A lone tryptophan, set in a helix, is the most distinctive residue at this site on a DUF3617 family protein from Paracoccaceae. The site also includes phenylalanines and loops rich in glycine and acidic side chains. The binder is an antibody Fv. Every structure and every shift in binding described here is computed, not measured.

Target sequence: MKRYILATALLASPVFAEVPPWVGIWTADPDWCQYAELIGGHDPAPIRITQTEVSGLENNCSITGVRSNAQKQYWELTLSCSGEGEQYQDTALLMLDGDDTLWRWFGRGDPFKFIRCEG

Starting Fv: VH: QVQLKQSGPGLVQPSQSLSITCTVSGFSLTKFNIHWVRQSPGKGLEWLGVIYVNGETDYNTPFTSRLSINKDNSKSQVFFKMNSLQSNDTAIYYCARKRGEFSSGLAYWGQGTLVTVSA VL: DILLTQSPVILSVSPGERVSFSCRASQSVSQYLHWYQQRTNGSPRLLIKYANMLLDGIPSRFSGSGSGTDFTLSINSVESEDIADYYCQQRFSGISTFGAGTKLELK

Co-folded model of the target and the binder:
């Protein structure tokens, strides 16, 4: 039940010559960085954002679109997600503060603060 | 349908061991961690430990010397063993699972196993 | 260990009233605070994850707020089926811990 319709996702996937700054392993606590290879199977765990996927917290999503402001400080990611046996569309709002801090809003309440995992 | 079914209640004499089997259905133990929580009148809800998908465990500090959690993925069973029970170990013991692969919180709970430690 | 202090111990309200449950952490848990309902003779039921994210199937009269150390669960119009004990749980740092609970009863 986690399968997406592949043809649609591939046409919409953004591929960049340079790696976007929001790509990385992001965590609420640096001690969780050791669990980067266990995202989805360990509690706690960081989230992983690649050029094509967002994985963590509640779901695994393909990135199907990216918009940003002219100053490259915030991004709106369009997501095609699966979670708990359902397929759905979602949006992630990301805001970078410097090189190492990411704020992510899940559509309600306060945004989540993350710090970048080092290597 | 996700279900966690626990072996039945036990009357345990002081200093004896407790064994509970949690049999799961509707999901694979290769994809989800299983947590153990107990509930007693004196201490309320207490997290006891977790067995991760890879078979590693973490235990709450007071229990590290007497708690052992193991599993058999092929039989869909998790085995909880606690040694040296005393009267203050009288409680309802639960196995529980998070919702979805990436969810947080314990959304699925077994029915509970009442364990009474006699005088 | 992070201590979670729930208050009050008992809330007595009339049907239809708004009620709020408090959970205070001894140190920041960020947004990694979850709320459970437990009815008499039942297993705990997860209501809210991550302070404010309502699980599917939970009535919209339930809501959660807060971050850091101070958290609130609210029911905007209490119904008889809401009679239960309510617990908060943190899963941010160290060993996961629970609050002692708040009992909701109707007058």
């Amino acid at each position: 039940m986690k399968r997406y319709i592949l043809a649609t996702a591939l046409l919409a996937s953004p591929v960049f010559a340079e790696v976007p700054p929001w790509v990385g392993i992001w965590t609420a606590d640096p001690d969780w960085c050791q669990y980067a290879e266990l995202i989805g199977g360990h509690d706690p765990a960081p989230i992983r954002i690649t050029q094509t996927e967002v994985s963590g917290l509640e779901n695994n999503c393909s990135i199907t679109g990216v918009r940003s402001n002219a100053q490259k400080q915030y991004w709106e990611l369009t997501l095609s997600c699966s979670g708990e046996g359902e397929q759905y569309q979602d949006t992630a709002l990301l805001m970078l503060d410097g090189d190492d801090t990411l704020w992510r809003w899940f559509g309600r309440g306060d945004p989540f603060k993350f710090i970048r995992c080092e290597g | 349908q996700v279900q966690l079914k626990q072996s039945g209640p036990g009357l345990v004499q002081p200093s004896q061991s407790l064994s509970i089997t949690c049999t799961v259905s509707g999901f694979s133990l290769t994809k989800f961690n299983i947590h153990w929580v107990r509930q007693s009148p004196g201490k309320g809800l207490e997290w006891l430990g977790v067995i991760y998908v890879n078979g590693e465990t973490d235990y709450n500090t007071p229990f590290t010397s007497r708690l052992s959690i193991n599993k058999d993925n092929s039989k869909s069973q998790v085995f909880f063993k606690m040694n040296s029970l005393q009267s203050n170990d009288t409680a309802i013991y639960y196995c529980a699972r998070k919702r979805g692969e990436f969810s947080s919180g314990l959304a699925y709970w077994g029915q509970g196993t009442l364990v009474t430690v006699s005088a | 260990d992070i201590l979670l202090t729930q208050s009050p111990v008992i809330l007595s309200v009339s049907p239809g009233e708004r009620v709020s449950f408090s959970c205070r952490a001894s140190q920041s848990v960020s947004q990694y605070l979850h709320w459970y309902q437990q009815r008499t003779n039942g297993s705990p039921r997860l209501l809210i994850k991550y302070a404010n994210m309502l699980l599917d199937g939970i009535p919209s009269r339930f809501s959660g707020s807060g971050s850091g150390t101070d958290f609130t669960l609210s029911i905007n119009s209490v119904e008889s089926e809401d009679i239960a004990d309510y617990y908060c749980q943190q899963r941010f740092s160290g060993i996961s811990t629970f609050g002692a609970g708040t009992k909701l009863e109707l007058k």

Heavy and light chain residues carry the prefixes H: and L:, and target residues have none. Numbering is sequential along each chain, not by an antibody scheme. Each trial is compared with the baseline, the best design up to that point.

## Trial 1: Aromatic swaps in both chains

What does H:Y52F/H:F102L/L:Q31Y/L:Y32N do to the starting design?

Prediction: It scores far below the baseline. Originally, H:Tyr52 rests on His42, H:Phe102 on Gly56, and L:Tyr32 on Ala28, Trp32 and Phe112, while L:Gln31 hydrogen-bonds to the Asp110 backbone. The variant has no reliable pose. Losing the L:Tyr32 ring could be costly, but no single change can be blamed.

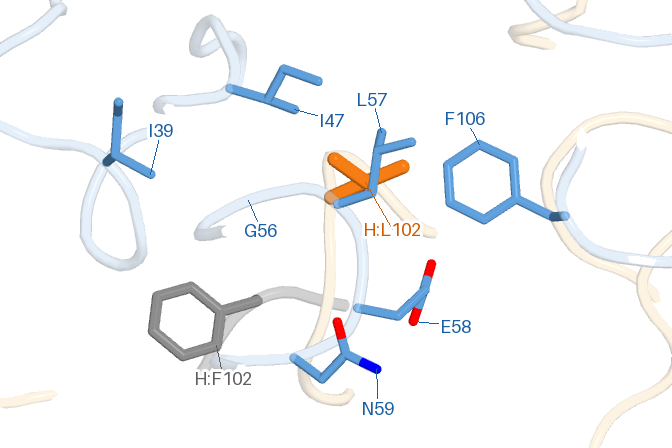
H:F102L is laid onto the earlier pose near Gly56, Leu57 and Glu58, with the old side chain gray, the new one orange and target residues blue. Here and below, any dashes link polar atoms that lie close in one sampled model; some don't hold up in repeat predictions, and the text doesn't count them.

## Trial 2: Three nonpolar residues and an arginine

How does H:Y52F/H:S103R/L:M53I/L:F92L fare?

Prediction: The calculation strongly disfavors it. In the baseline, H:Tyr52 meets His42, H:Ser103 grazes Glu58, L:Met53 lies against Phe106 and Phe112, and L:Phe92 covers Ala28, Asp29 and Trp32. The variant cannot be placed with confidence, leaving the four effects unresolved.

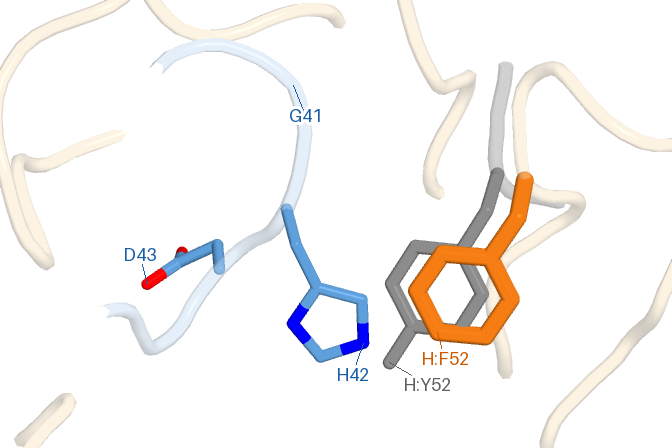
H:Y52F is overlaid on the earlier pose beside Gly41, His42 and Asp43.

## Trial 3: Leucine in CDR-H3

What happens with H:S103L alone?

Prediction: Predicted affinity is much lower. The serine only brushes Glu58, yet replacing it leaves no dependable pose. A branched, nonpolar side chain may be too bulky for this spot.

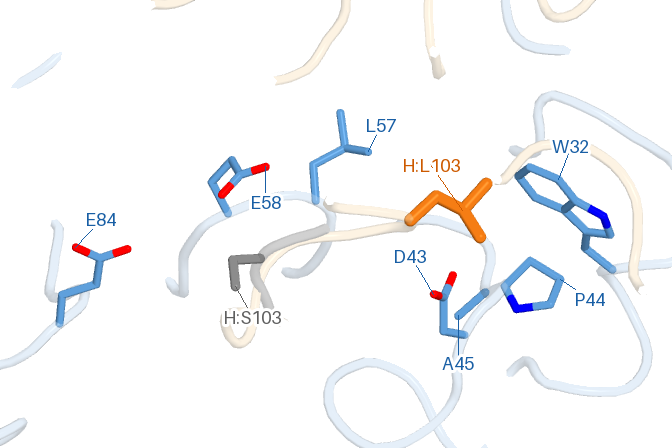
H:S103L is laid onto the earlier pose among Asp43, Pro44, Leu57 and Glu58.

## Trial 4: A hydroxyl in CDR-L3

How does the interface respond to L:F92Y?

Prediction: The variant is a poorer predicted binder. L:Phe92 sits against Ala28, Asp29 and Trp32, and the tyrosine's placement is uncertain. Its hydroxyl may crowd this contact or lack a hydrogen-bonding partner.

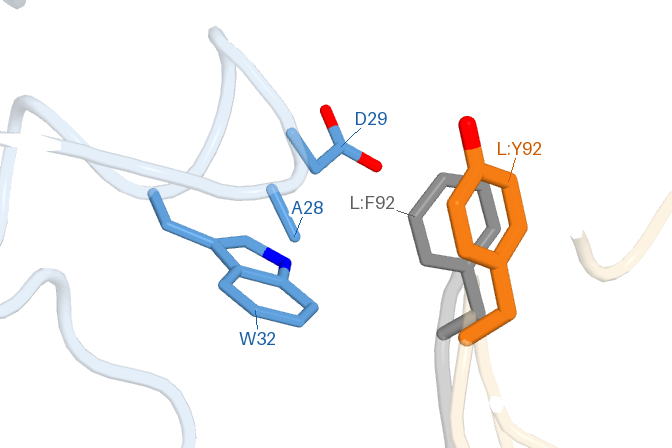
L:F92Y is shown with Ala28, Asp29 and Trp32.

## Trial 5: Arginine to histidine

What is the effect of L:R91H?

Prediction: It scores below the baseline. L:Arg91 forms a salt bridge with Asp43. Histidine is shorter and mostly uncharged at neutral pH, so it probably cannot replace that pairing, although no trustworthy pose confirms this.

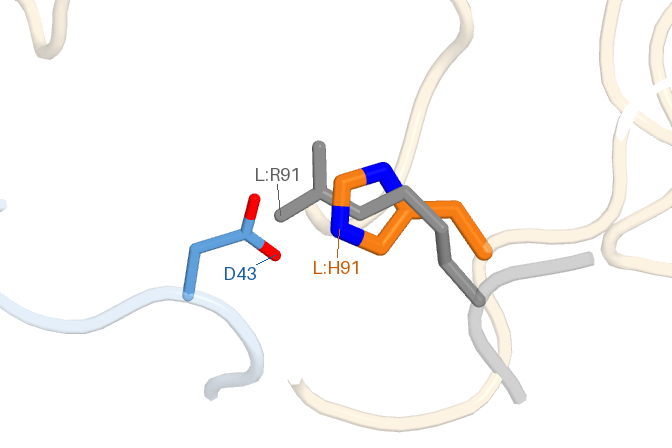
L:R91H appears beside Asp43.

## Trial 6: A shorter amide

Does one methylene matter in L:Q31N?

Prediction: Yes, predicted affinity is lower. L:Gln31 reaches the Asp110 backbone while leaning on Phe112. The variant's pose is unresolved, but asparagine may be too short to do both.

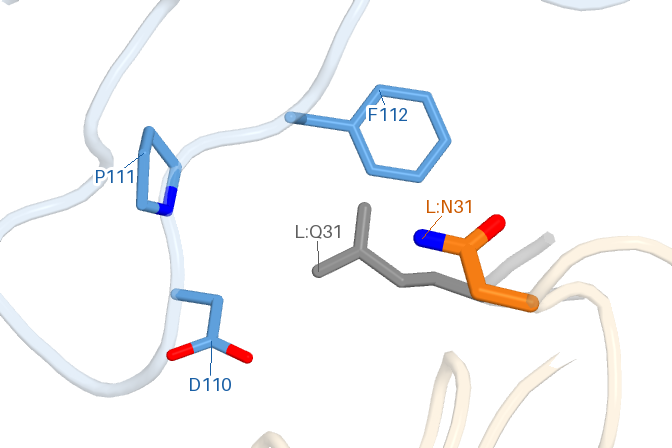
L:Q31N is shown near Asp110, Pro111 and Phe112.

## Trial 7: Exchanging charges

What comes of H:K98R/L:Y50S/L:L54E/L:R91K?

Prediction: The set is disfavored by the calculation. H:Lys98 and L:Arg91 both pair with Asp43, L:Tyr50 contacts Phe112, and L:Leu54 skims Arg108. The swaps near Asp43 keep the charge but alter its geometry, and serine removes a ring. Any of these might matter, and no clear pose emerges.

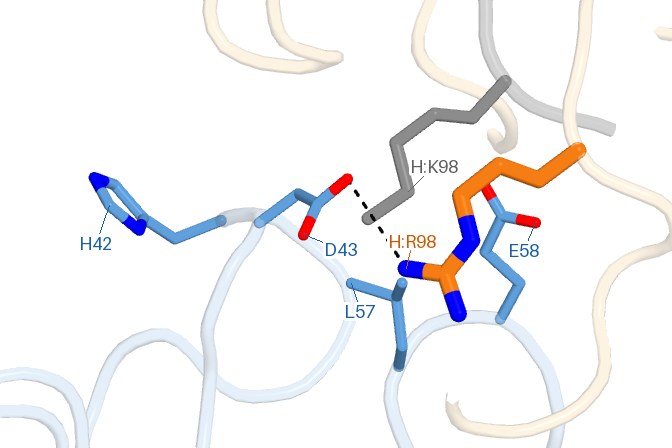
H:K98R is drawn with His42, Asp43, Leu57 and Glu58.

## Trial 8: Lysine in CDR-L3

What does L:G94K bring?

Prediction: It scores far above the baseline and replaces it. The glycine has no steady target contact, and the lysine only brushes Tyr35 and Pro44. Elsewhere, the H:Gly100 backbone gains a hydrogen bond to Glu84, H:Ser103 gains one to Glu58, and L:Tyr32 meets Leu57, while H:Lys98 loses its salt bridge to Asp43.

The lysine's own contacts hardly explain the gain. Its charge may suit the acidic site, or replacing glycine may steady the loop.

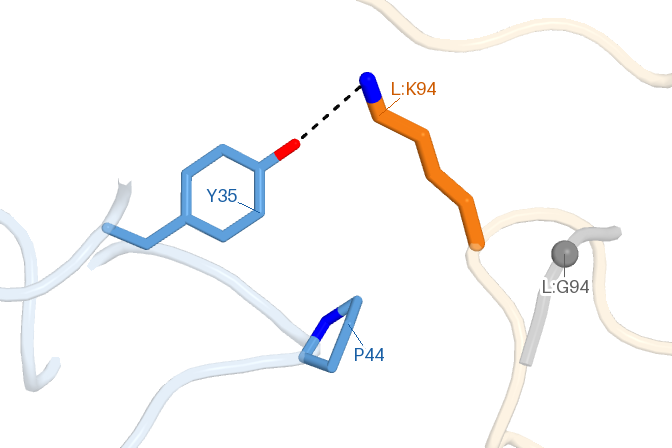
L:G94K is shown near Tyr35 and Pro44, with the old binder laid onto the new pose.

## Trial 9: Proline in CDR-H3

How does H:S103P compare?

Prediction: Predicted affinity is lower. The serine's hydrogen bond to Glu58 gives way to a faint contact with Asp43. H:Asn33 and L:Arg91 also lose hydrogen bonds to the backbone of Gly41 and Asp43, respectively, and H:Phe102 leaves Ile39. Proline's rigid ring may reshape the loop and disturb its neighbors.

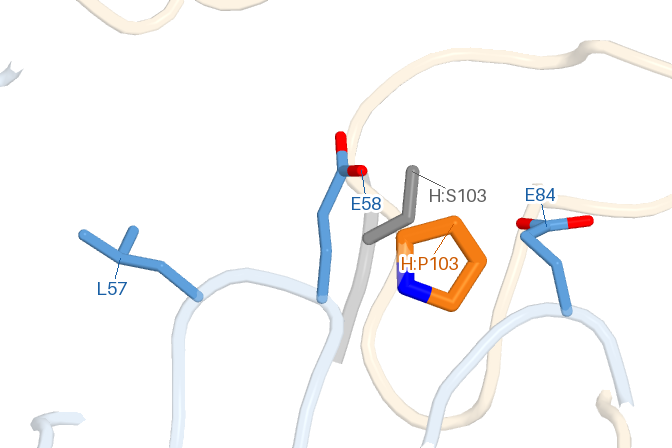
H:S103P is shown with Leu57, Glu58 and Glu84.

## Trial 10: Moving tyrosines

Where does H:Y52S/H:E101T/L:Y50N/L:M53Y land?

Prediction: It is a far poorer predicted binder, with no credible pose. In the baseline, L:Tyr50 spans Leu57, Glu58 and Phe112, L:Met53 touches Phe106 and Phe112, H:Tyr52 meets His42, and H:Glu101 grazes Gly40. Removing two rings plausibly costs packing, though the changes cannot be separated.

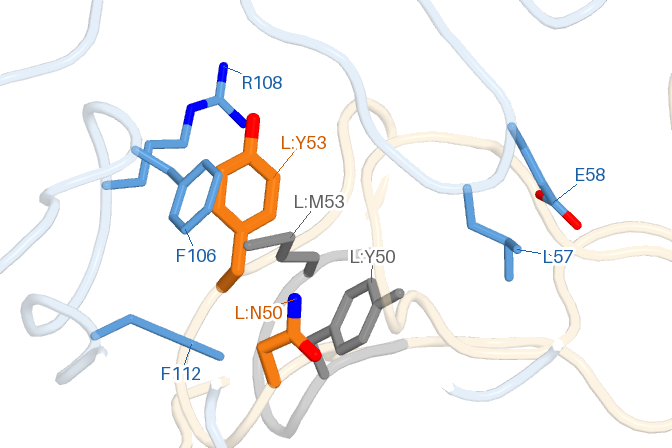
L:Y50N/L:M53Y is shown with Leu57, Glu58, Phe106, Arg108 and Phe112.

## Trial 11: Proline in CDR-L1

What follows from L:Q31P?

Prediction: The design scores far below the baseline. L:Gln31 now hydrogen-bonds to the backbone of Asp110 and Pro111 and rests on Phe112. Proline cannot donate such bonds, and the variant's pose is uncertain. Together with the asparagine result, this suggests a need for a long polar side chain.

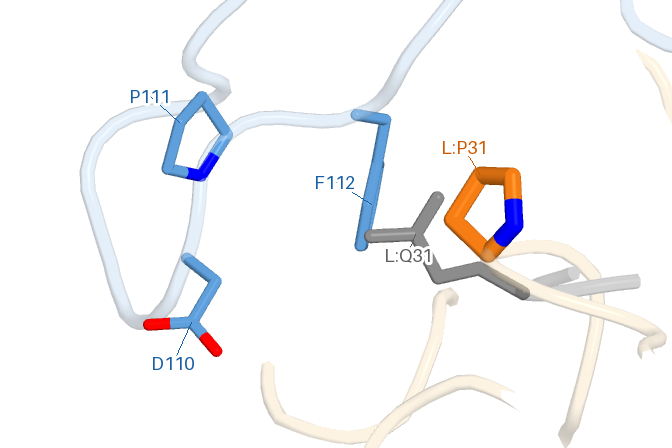
L:Q31P appears beside Asp110, Pro111 and Phe112.

## Trial 12: Glycine in CDR-H3

What happens when H:F102G removes a ring?

Prediction: It is strongly favored by the calculation and becomes the baseline. The phenylalanine lies across Ile39, Gly40, Gly56 and Glu58 through Asn60. Glycine instead makes a backbone-to-backbone hydrogen bond with Gly56.

H:Arg97 gains a salt bridge to Glu84, H:Lys98 recovers Asp43, and H:Arg99 switches from Glu84 to Glu86. Hydrogen bonds from H:Ser103 to Glu58 and from L:Arg91 to the Asp43 backbone disappear. Despite its broad contact, the ring may have kept the two backbones apart.

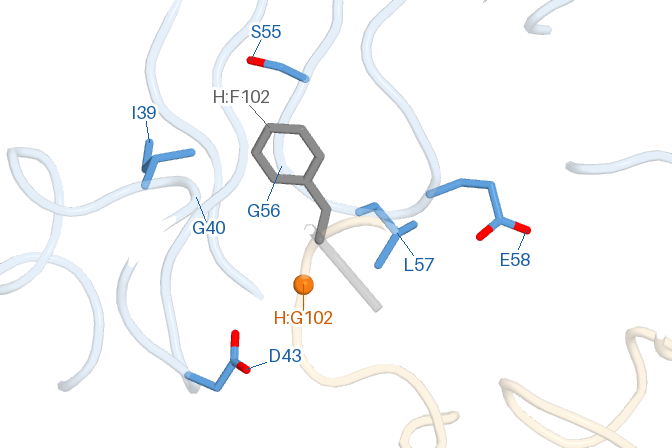
H:F102G is shown with Ile39, Gly40, Gly56, Leu57 and Glu58.

## Trial 13: A smaller side chain in CDR-H2

What difference does H:V53A make?

Prediction: The result is a poorer predicted binder. Valine just reaches Gly41, whereas alanine has no steady target contact. So light a touch explains little, and valine may also support the loop's shape.

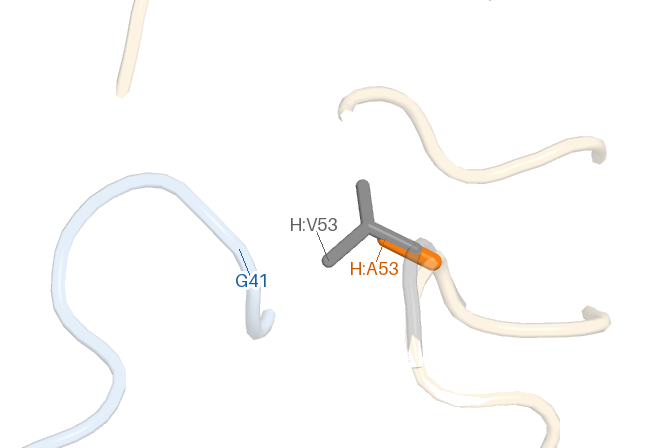
H:V53A is drawn beside Gly41.

## Trial 14: Lysine in CDR-L2

How does L:N52K turn out?

Prediction: Predicted affinity is much lower. The asparagine rests on Arg108, while lysine contacts Gly109 and forms a salt bridge with Asp110. H:Tyr108 gains a hydrogen bond to Glu84, and L:Asp56 no longer sits near the like-charged Glu86.

However, L:Ser67 loses its hydrogen bond to Asp110, and H:Arg99 its salt bridge to Glu86. These losses, perhaps with repulsion from Arg108, may outweigh the gains.

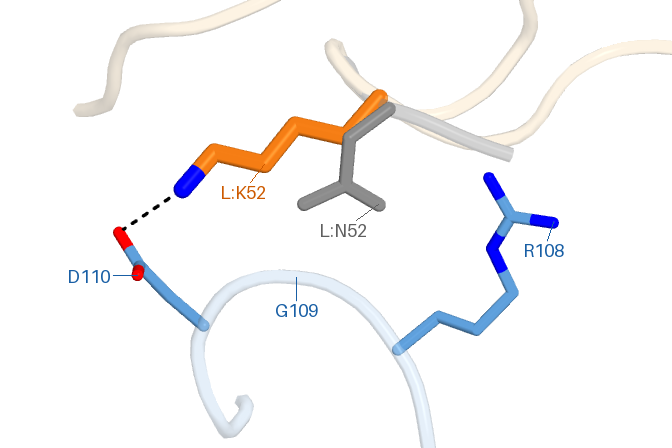
L:N52K is shown with Arg108, Gly109 and Asp110.

## Trial 15: Changes across three loops

What does H:T30S/H:I34V/H:E101Q/L:N52F do?

Prediction: It scores above the baseline, and all four changes are carried forward. H:Ser30 and H:Val34, like their predecessors, make no steady target contact. H:Gln101 keeps the glutamate's hydrogen bonds to Gly56 and Glu58, adds contact with Asn59, and removes a negative charge beside Glu58.

L:Phe52 extends the asparagine's contact with Arg108 to Phe106, Gly109 and Phe112, while L:Tyr32 leaves Leu57. Reduced repulsion and broader aromatic packing are both plausible causes, but neither is tested alone.

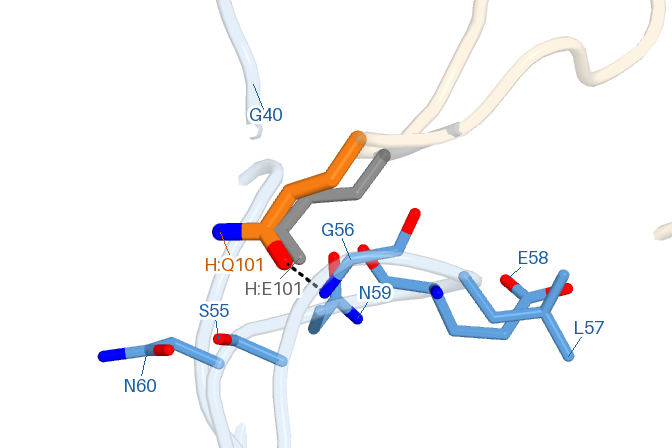
H:E101Q is shown with Gly56, Leu57, Glu58 and Asn59.

## Trial 16: Phenylalanine in CDR-H3

What is the outcome of H:S103F?

Prediction: The calculation strongly disfavors it. Serine now only skims Asp43 and Pro44, whereas phenylalanine presses against both and Trp32. The L:Gly64 backbone gains a hydrogen bond to Arg108, but L:Tyr50 loses contact with Glu58 and L:Phe92 with Asp29. As with leucine, extra bulk may disturb the surrounding fit.

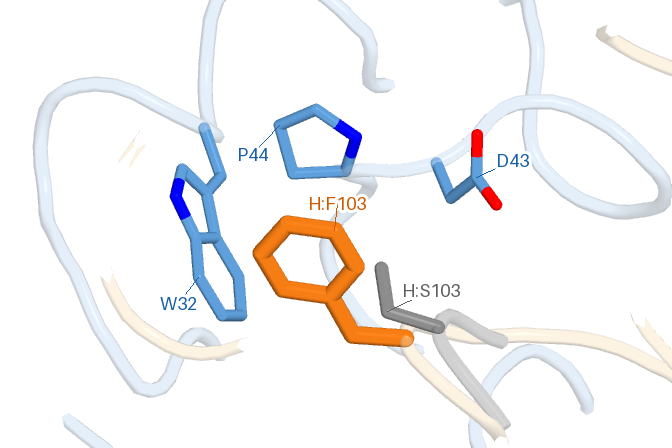
H:S103F appears with Trp32, Asp43 and Pro44.

## What this target wants

The best design comes from trial 15 and carries H:T30S/H:I34V/H:E101Q/H:F102G/L:N52F/L:G94K. It scores far above the starting Fv, and its interface is modelled with confidence.

Final Fv: VH: QVQLKQSGPGLVQPSQSLSITCTVSGFSLSKFNVHWVRQSPGKGLEWLGVIYVNGETDYNTPFTSRLSINKDNSKSQVFFKMNSLQSNDTAIYYCARKRGQGSSGLAYWGQGTLVTVSA VL: DILLTQSPVILSVSPGERVSFSCRASQSVSQYLHWYQQRTNGSPRLLIKYAFMLLDGIPSRFSGSGSGTDFTLSINSVESEDIADYYCQQRFSKISTFGAGTKLELK

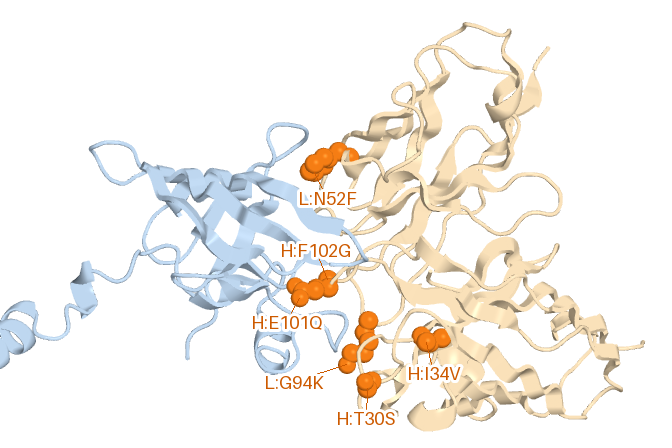
The final complex shows the target in pale blue, the binder in pale orange, and side chains that differ from the start as orange spheres.

The predictions favor positive charge facing the acidic residues: H:Lys98 and L:Arg91 at Asp43, H:Arg97 at Glu84, H:Arg99 at Glu86, and L:Lys49 at Glu58. They also favor L:Lys94, which in the final model hydrogen-bonds to Tyr35.

Aromatic and nonpolar side chains supply the packing. L:Tyr32 and L:Phe92 meet Trp32, while L:Tyr50, L:Phe52 and L:Met53 gather around Phe112. H:Tyr52 and H:Val53 rest on His42 and Gly41. Several of these residues are varied only in groups, so their individual importance is less certain.

For backbone hydrogen bonds, the calculations favor the reach of L:Gln31 toward Asp110 and Pro111, and the small size of H:Gly102, which joins H:Gln101 along Gly56 through Glu58.

They disfavor bulk or proline in place of H:Ser103, a shorter amide or proline at L:Gln31, histidine at L:Arg91 and a hydroxyl on L:Phe92. Lysine in place of L:Asn52 is disfavored too, even with a new salt bridge, so a contact is best judged alongside what the rest of the interface gives up.